# Side-chain swaps in a nanobody against an IclR regulator

The target is an IclR regulatory protein from an unclassified Nocardioides.

Target sequence: MNSRSSRPRAISRMGTRLPLHATGVGKVLLAHAPADVRDRVLGELAAVTPDTVTSRRVLAGQLERVRRDGYATTTEEMTLGASSVAVPVQVDGATVAAMGVVVADFRRHRARLLAGLLVAAAGVGRGLGQAPS

Starting nanobody, numbered sequentially along the chain: DVQLVESGGGVVQPGGSLRLSCVASGYTSSIYFMGWYRQAPGKEREKVAHISSDGSTYYADSAKGRFTISRDESKNTVYLQMNSLRPEDTAAYYCRALDYEDPYKYWGQGTLVTVSS

Predicted structure:
Amino acid sequence: MNSRSSRPRAISRMGTRLPLHATGVGKVLLAHAPADVRDRVLGELAAVTPDTVTSRRVLAGQLERVRRDGYATTTEEMTLGASSVAVPVQVDGATVAAMGVVVADFRRHRARLLAGLLVAAAGVGRGLGQAPS
Amino acid sequence: DVQLVESGGGVVQPGGSLRLSCVASGYTSSIYFMGWYRQAPGKEREKVAHISSDGSTYYADSAKGRFTISRDESKNTVYLQMNSLRPEDTAAYYCRALDYEDPYKYWGQGTLVTVSS
């Protein structure tokens, strides 16, 4: 399946087949994961490309930035020539999923892409959070 | 803004050595590695080596055992020591910095390395 949409899409099985540390959505999930889950992933950072972040300390710093700034980026960590941007999907303040896009030119479209992703993720989170309490 | 300036390229005989330098101005804490890439005429640009912000290194198979990347933090400078040079190493060599905040931004202008008799 080679078709790609420019719109955000939900990750269904990508986390089970893709290294979490090498994707934007994976970094969002890791940033908000329980410490034991995060530490297990940090112990096994396989290179997918020469540009994959495989340093535990470097990745930990990036995850702190994700928690602070509310988004993650990757540059050619899964596929050369491709970058990604991802944001958390939250229900009642808890991150329950991540949503992202793969982009070729992030620099000129950063604010628009982030704004669009944040709006979409908020909508998905409201839908998920409308379950009976 | 990060600006990267390479130097140290030139013409050298096979078996010779060169040391490339890349001086970074405007270095920021969001830069997570600096490295060297090369592009021979008619070929795709390829990674040669990088050094991460924590000091860890990577080398492409073509560089292992012959090239050494290092960093002088006091001068924001990354070096590529190239030994046992071969004609196949002839290329334009580019410094790159990868910044988590702006992942496409920082390439140097390149320095030419020619290995010929």
């Amino acid at each position: 399946m080679n078709s790609r949409s420019s719109r955000p899409r939900a990750i269904s099985r990508m986390g089970t087949r893709l290294p979490l540390h090498a994707t934007g959505v994976g970094k969002v999930l890791l940033a908000h994961a329980p410490a034991d889950v995060r530490d297990r992933v940090l112990g096994e950072l396989a290179a997918v490309t020469p540009d994959t972040v495989t340093s535990r300390r470097v990745l930990a710093g990036q995850l702190e930035r994700v928690r602070r700034d509310g988004y993650a980026t990757t540059t050619e960590e899964m596929t050369l020539g491709a970058s990604s941007v991802a944001v958390p999907v939250q229900v009642d303040g808890a991150t329950v999923a991540a949503m992202g896009v793969v982009v070729a030119d992030f620099r000129r479209h950063r604010a628009r892409l982030l704004a669009g992703l944040l709006v979409a993720a908020a909508g998905v989170g409201r839908g998920l959070g409308q379950a009976p309490s | 803004d990060v600006q990267l300036v390479e130097s140290g390229g030139g013409v050298v005989q096979p078996g010779g050595s060169l040391r490339l330098s890349c001086v970074a101005s405007g270095y920021t804490s969001s830069i997570y590695f600096m490295g060297w890439y090369r592009q021979a005429p008619g070929k795709e640009r390829e990674k040669v080596a990088h050094i991460s912000s924590d000091g860890s290194t990577y080398y492409a198979d073509s560089a292992k055992g012959r090239f050494t990347i290092s960093r002088d933090e006091s001068k924001n400078t990354v070096y590529l020591q190239m030994n046992s040079l071969r004609p196949e190493d002839t290329a334009a060599y580019y410094c790159r910095a990868l910044d988590y905040e702006d992942p496409y931004k920082y390439w140097g202008q390149g320095t030419l390395v020619t290995v010929s008799s």

All structures here, and all verdicts on whether a swap strengthens, weakens or maintains binding, come from computation rather than measurement.

## The CDR2 contact with target P50

Q: Binder Y58, in CDR2, rests against target P50. What does Y58→L do to predicted binding?

A: The variant scores far below the starting design, which remains the parent, the design on which the next swap is made. No reliable pose emerges. Leucine is hydrophobic too, so the result suggests that the proline is better matched by a flat aromatic ring.

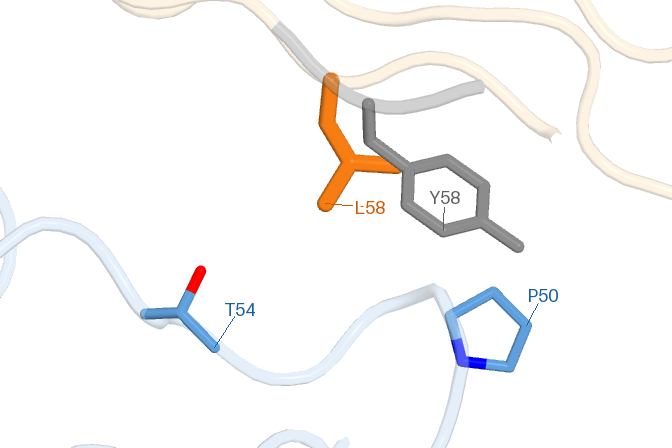
Binder Y58→L near target P50 and T54, with the old side chain in gray, the new one in orange and target residues in blue. The close-ups each come from a single predicted structure, whose polar contacts are dashed; only those that persist from model to model count as bonds in the text.

## CDR3 and the target's charged side chains

Q: Binder E101, in CDR3, forms salt bridges with target R65, R68 and R110 but lies near the like-charged D69. It also hydrogen-bonds to target Y71 and, through its backbone, to R110. How does E101→Y fare?

A: Predicted binding is greatly improved, and this variant becomes the parent. Y101 gives up the salt bridges and the Y71 bond, keeps the backbone bond to R110, lies against target R65 and D69, and hydrogen-bonds to D69. Binder F33 also gains contact with target V53. Turning a repulsion into a hydrogen bond while adding ring packing probably outweighs the lost charge pairs.

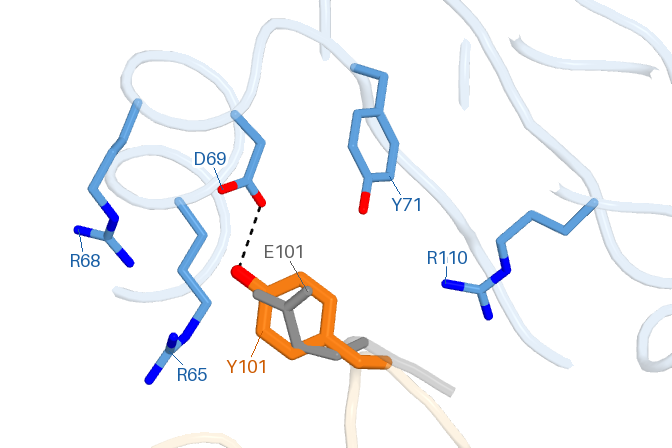
Binder E101→Y among target R65, R68, D69, Y71 and R110.

Q: Binder Y104, in CDR3, touches target T75, E76 and R107 and hydrogen-bonds to E76. What follows when Y104→F removes its hydroxyl?

A: The swap is predicted to diminish binding sharply. F104 still meets T75 and R107 but loses both the bond to E76 and the packing against it. Parting with E76 altogether may be what costs so much in this parent.

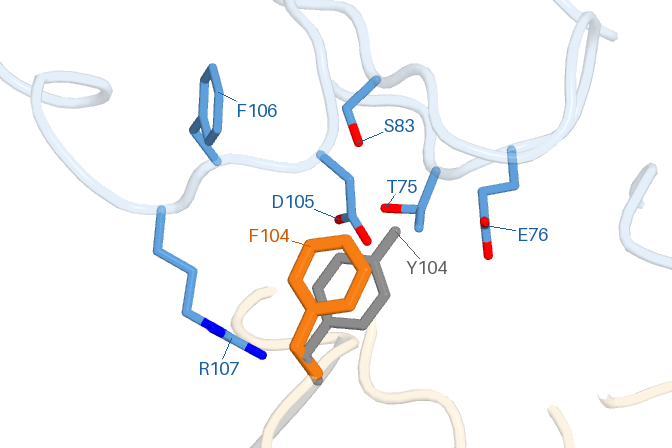
Binder Y104→F with nearby target residues, including T75, E76 and R107.

Q: Binder Y101 lies against target R65 and D69, bonding to D69 and, by its backbone, to R110. How does the smaller, still neutral Y101→N compare?

A: It scores far below the parent, and its placement on the target is uncertain. Simply lacking a negative charge seems insufficient here; tyrosine's reach and broad surface probably matter as well.

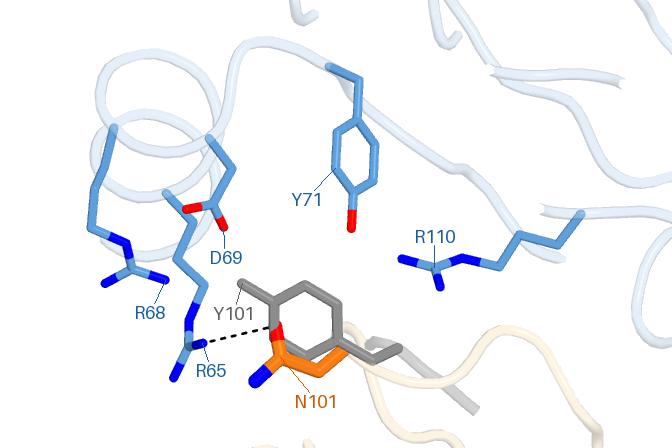
Binder Y101→N beside target R65, R68, D69, Y71 and R110.

## The CDR1 and CDR2 surface

Q: Binder D54, in CDR2, hydrogen-bonds to target S55 and sits against R57 and V58. What is expected of D54→Y?

A: Predicted binding is greatly reduced, with no dependable model of the complex. A short, acidic side chain plausibly suits this spot beside a serine and an arginine, whereas a bulky ring may not fit.

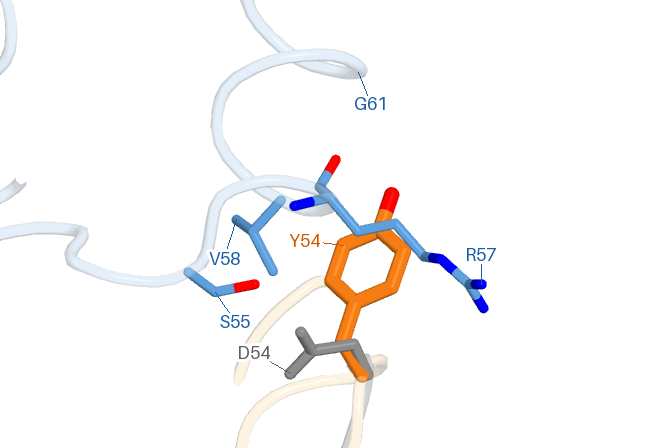
Binder D54→Y laid onto the parent's pose, with target S55, R57, V58 and G61.

Q: Binder F33, in CDR1, presses against target D51 and V53. F33→K puts a positive charge near that aspartate. What is the result?

A: The variant falls far below the parent and cannot be placed with confidence. Any attraction to D51 apparently fails to replace the ring's packing. Binder K47, in the framework, already pairs with D51, so another lysine may have little to add.

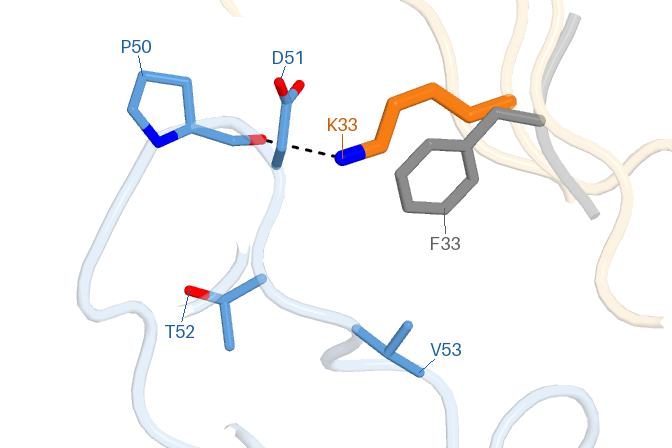
Binder F33→K next to target P50, D51, T52 and V53.

Q: Binder S30, in CDR1, only grazes target R65. How does a larger, hydrophobic side chain, S30→L, score?

A: Far below the parent. No trustworthy pose is available to explain why, though leucine may crowd its surroundings or disturb the loop.

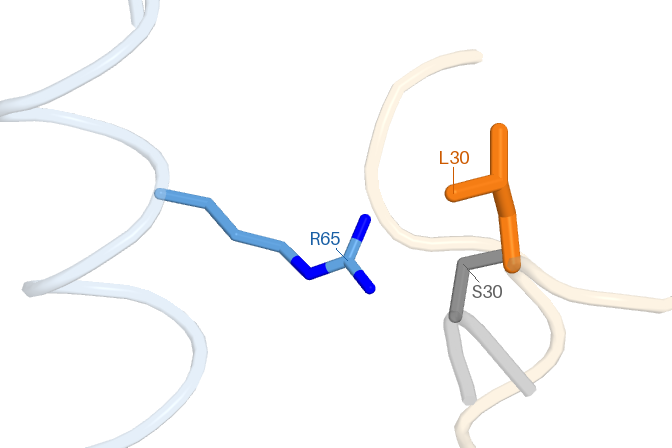
Binder S30→L near target R65.

Q: Y58→A trims the binder's CDR2 ring that leans on target P50 down to a methyl group. What happens?

A: Predicted binding drops steeply, and the binding geometry is left unresolved. Alanine probably cannot cover P50, which agrees with the leucine result in pointing to a need for the ring.

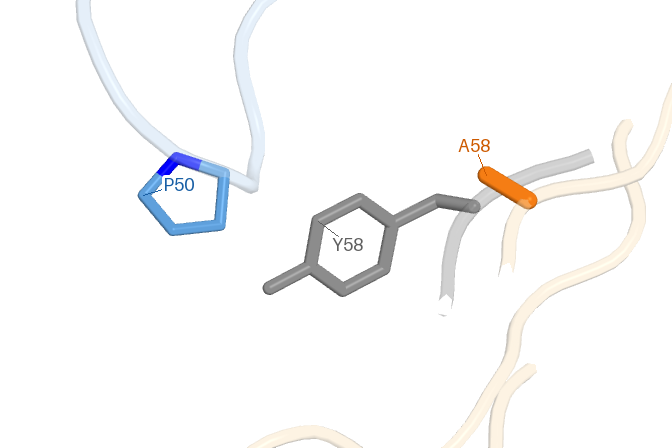
Binder Y58→A beside target P50.

Q: S30→K places a long, positive side chain where the binder's serine brushes target R65. How does this compare with the parent?

A: It is predicted to diminish binding greatly, and no convincing complex forms in the model. Repulsion from R65 could contribute, but uncharged leucine also does badly, so size or loop shape is the likelier common cause.

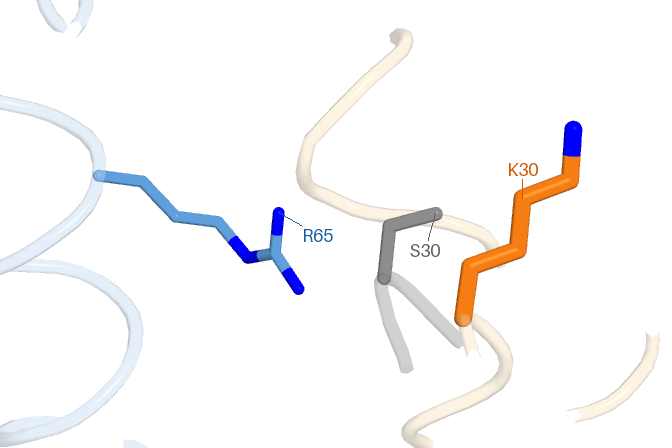
Binder S30→K laid onto the parent's pose, near target R65.

## Around target D51, T75 and R65

Q: Binder L98, in CDR3, makes only glancing contact with target D51. What comes of swapping in its isomer, L98→I?

A: The variant scores above the parent and replaces it, so E101→Y and L98→I both carry forward. I98 has no persistent contact with the target, and contacts therefore do not explain the gain. Branching closer to the backbone may help set the shape of CDR3.

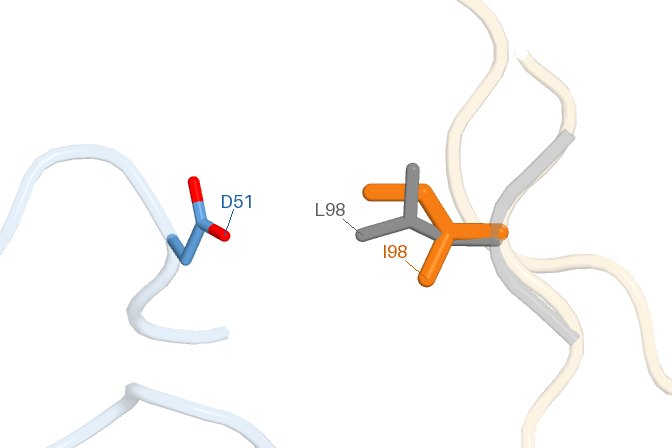
Binder L98→I near target D51.

Q: Binder P103, in CDR3, sits against target T75. What is the effect of P103→F?

A: Predicted binding is much reduced, and the pose is too uncertain to interpret. Proline restricts the backbone and may hold the neighboring tyrosines in position, while phenylalanine both relaxes that restraint and adds bulk.

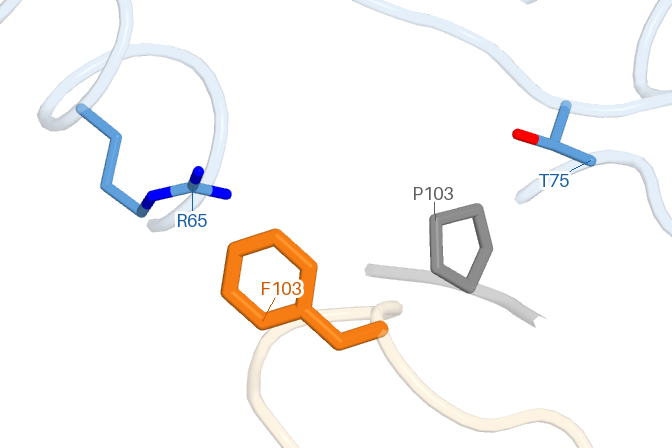
Binder P103→F with target R65 and T75.

Q: Binder S30 lies at the fringe of target R65. How does S30→V, a more compact swap than leucine or lysine, turn out?

A: It also scores far below the parent, without a credible pose. Since valine, leucine and lysine all lose, the position seems to favor serine's small size or its hydroxyl. Light contact with the target does not mean that a residue is free to change.

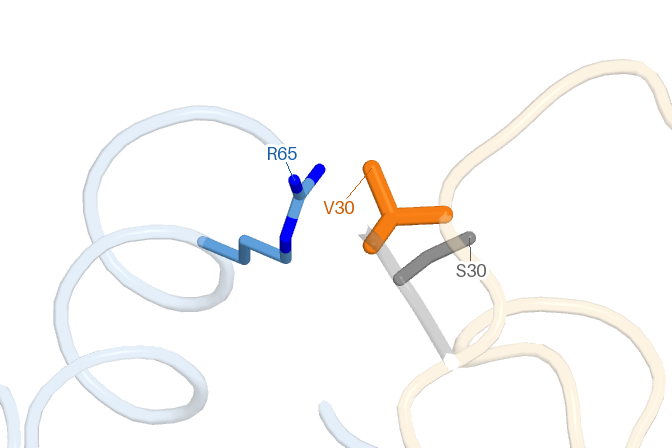
Binder S30→V beside target R65.

Q: Binder Y101 covers target R65 and D69, with a hydrogen bond to D69 and a backbone bond to R110. What does an acid do here, in Y101→D?

A: Predicted binding is greatly reduced. D101 forms a salt bridge with R65 but brings its charge close to D69. Elsewhere, binder D54 gains packing on target V58, and binder R96 pairs with target D51 and E76. Meanwhile, binder S29 loses a hydrogen bond to R65, and binder P103 and Y104 leave target T75. As with glutamate, salt bridges appear to be poor compensation for repulsion and a missing ring.

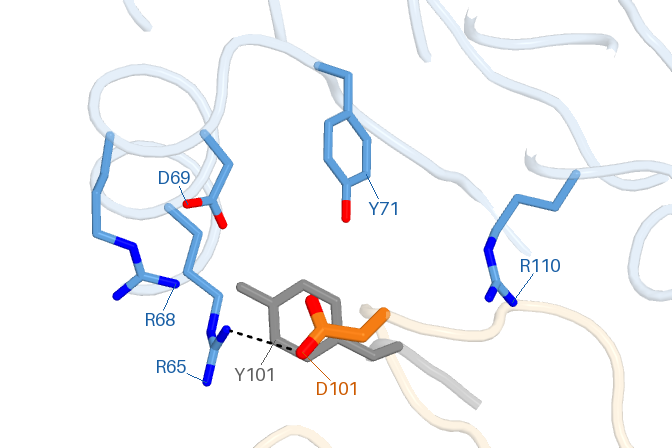
Binder Y101→D among target R65, R68, D69, Y71 and R110.

Q: Binder S29, in CDR1, hydrogen-bonds to target R65 through both backbone and side chain. What does the added methyl of S29→T change?

A: Predicted binding is essentially unchanged, and the parent is kept. T29 makes the same bonds, although binder Y104 stops packing against target E76. Retaining the hydroxyl probably accounts for the tolerance.

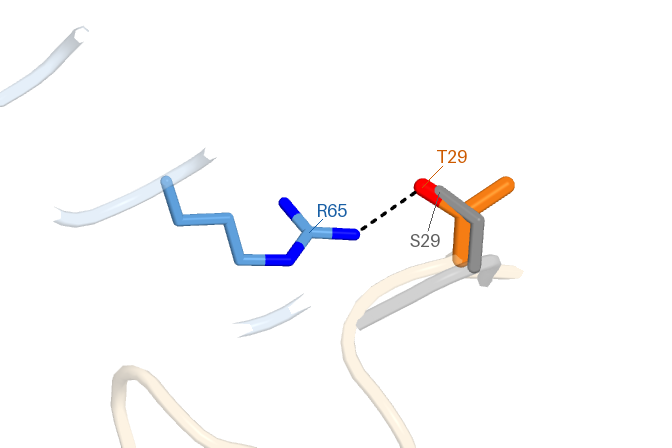
Binder S29→T next to target R65.

## The target's P50–V58 stretch and T75–E76 patch

Q: Binder S52, in CDR2, is just within reach of target S55 and V58. What happens with a large ring there, S52→F?

A: The variant scores below the parent. F52 settles against target V53, S55 and V58, but binder F33 loses its contact with V53. The new ring may be competing for a surface that is already well covered.

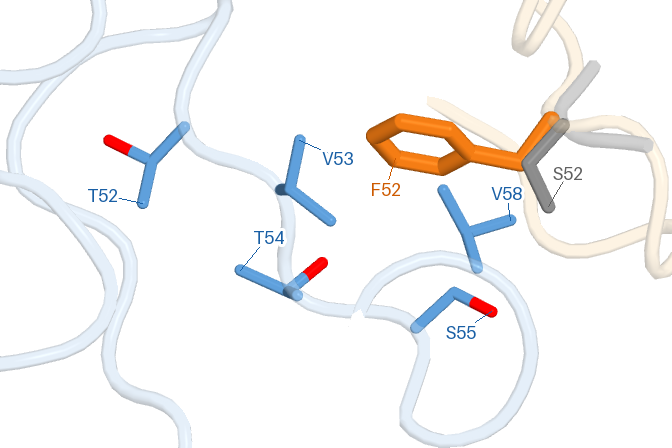
Binder S52→F with target T52, V53, T54, S55 and V58.

Q: Binder R96, at the base of CDR3, has marginal contact with target D51. How does R96→S fare?

A: The swap is predicted to diminish binding. S96 makes no lasting target contact, and other contacts shift. Binder D54 gains packing on target V58, binder I98 meets target T75, and the backbone of binder Y100 bonds to target T73. However, binder S29 loses its bonds to target R65, and binder P103 leaves T75. Arginine may help organize the loops, or supply useful positive charge near D51.

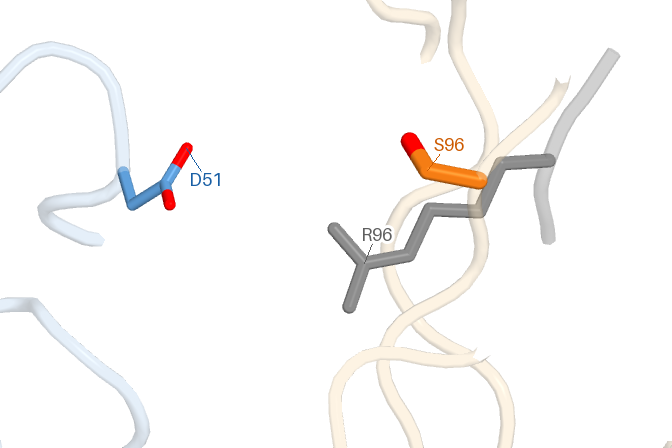
Binder R96→S near target D51.

Q: In the parent that carries I98, binder Y104 lies against target T75 and E76 and hydrogen-bonds to E76. What does Y104→F do in this setting?

A: It scores about level with the parent and is not carried forward. F104 loses the hydrogen bond but stays against T75 and E76 and adds target R107. The same swap in the L98 parent loses E76 entirely and scores far lower, which suggests that the hydroxyl is dispensable when the ring's packing holds up.

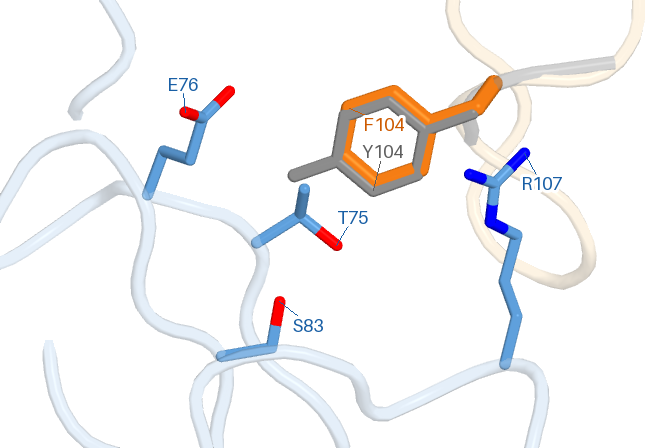
Binder Y104→F with target T75, E76, S83 and R107.

Q: Y58→Q replaces the binder ring resting on target P50 with a flexible, polar amide. How does the variant score?

A: Far below the parent, with no well-defined pose. Leucine, alanine and glutamine all fail to stand in for tyrosine, which supports the inference that P50 is best met by an aromatic face.

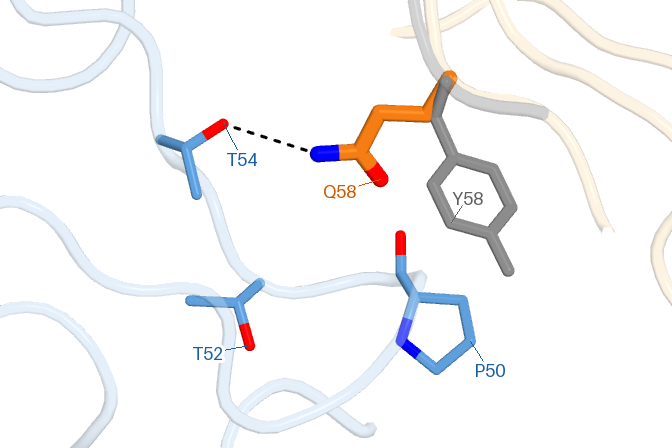
Binder Y58→Q beside target P50, T52 and T54.

## The whole interface

The best design carries E101→Y and L98→I. It scores far above the starting design, and its interface is predicted with confidence.

Final sequence: DVQLVESGGGVVQPGGSLRLSCVASGYTSSIYFMGWYRQAPGKEREKVAHISSDGSTYYADSAKGRFTISRDESKNTVYLQMNSLRPEDTAAYYCRAIDYYDPYKYWGQGTLVTVSS

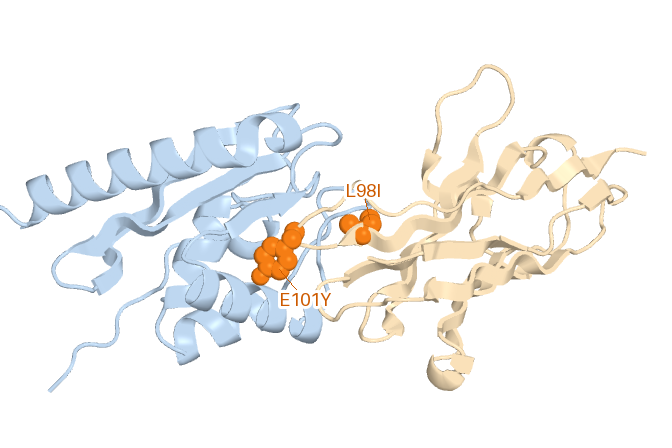
The final complex, with the target in pale blue, the binder in pale orange and the side chains changed by L98→I and E101→Y as orange spheres.

The predictions favor a binder that meets this target with aromatic rings backed by hydrogen bonds. The clearest case is binder position 101, where tyrosine spans target R65 and D69 and far outscores glutamate, aspartate and asparagine. The predictions also favor keeping binder Y58 on target P50 and binder F33 on target D51 and V53. At binder position 104, facing target T75 and E76, tyrosine is the safer ring, because phenylalanine matches it in only one parent.

Around these rings, the preferred binder residues are aspartate at 54 for target S55, proline at 103 for target T75, and serine or threonine at 29 for target R65. Positions with little direct contact count too: isoleucine at 98 is predicted to boost binding, and arginine at 96 scores above serine.

Binder Y32 on target V53 and V58, binder Y100 on target Q62, R65 and T73, and binder K47 on target P50 and D51 complete the modelled interface, though no variant tests them.

The predictions argue against an acid facing target D69, larger side chains at binder 30, and bulky rings at binder 52, 54 or 103. They also disfavor trading a well-seated ring for the prospect of a salt bridge.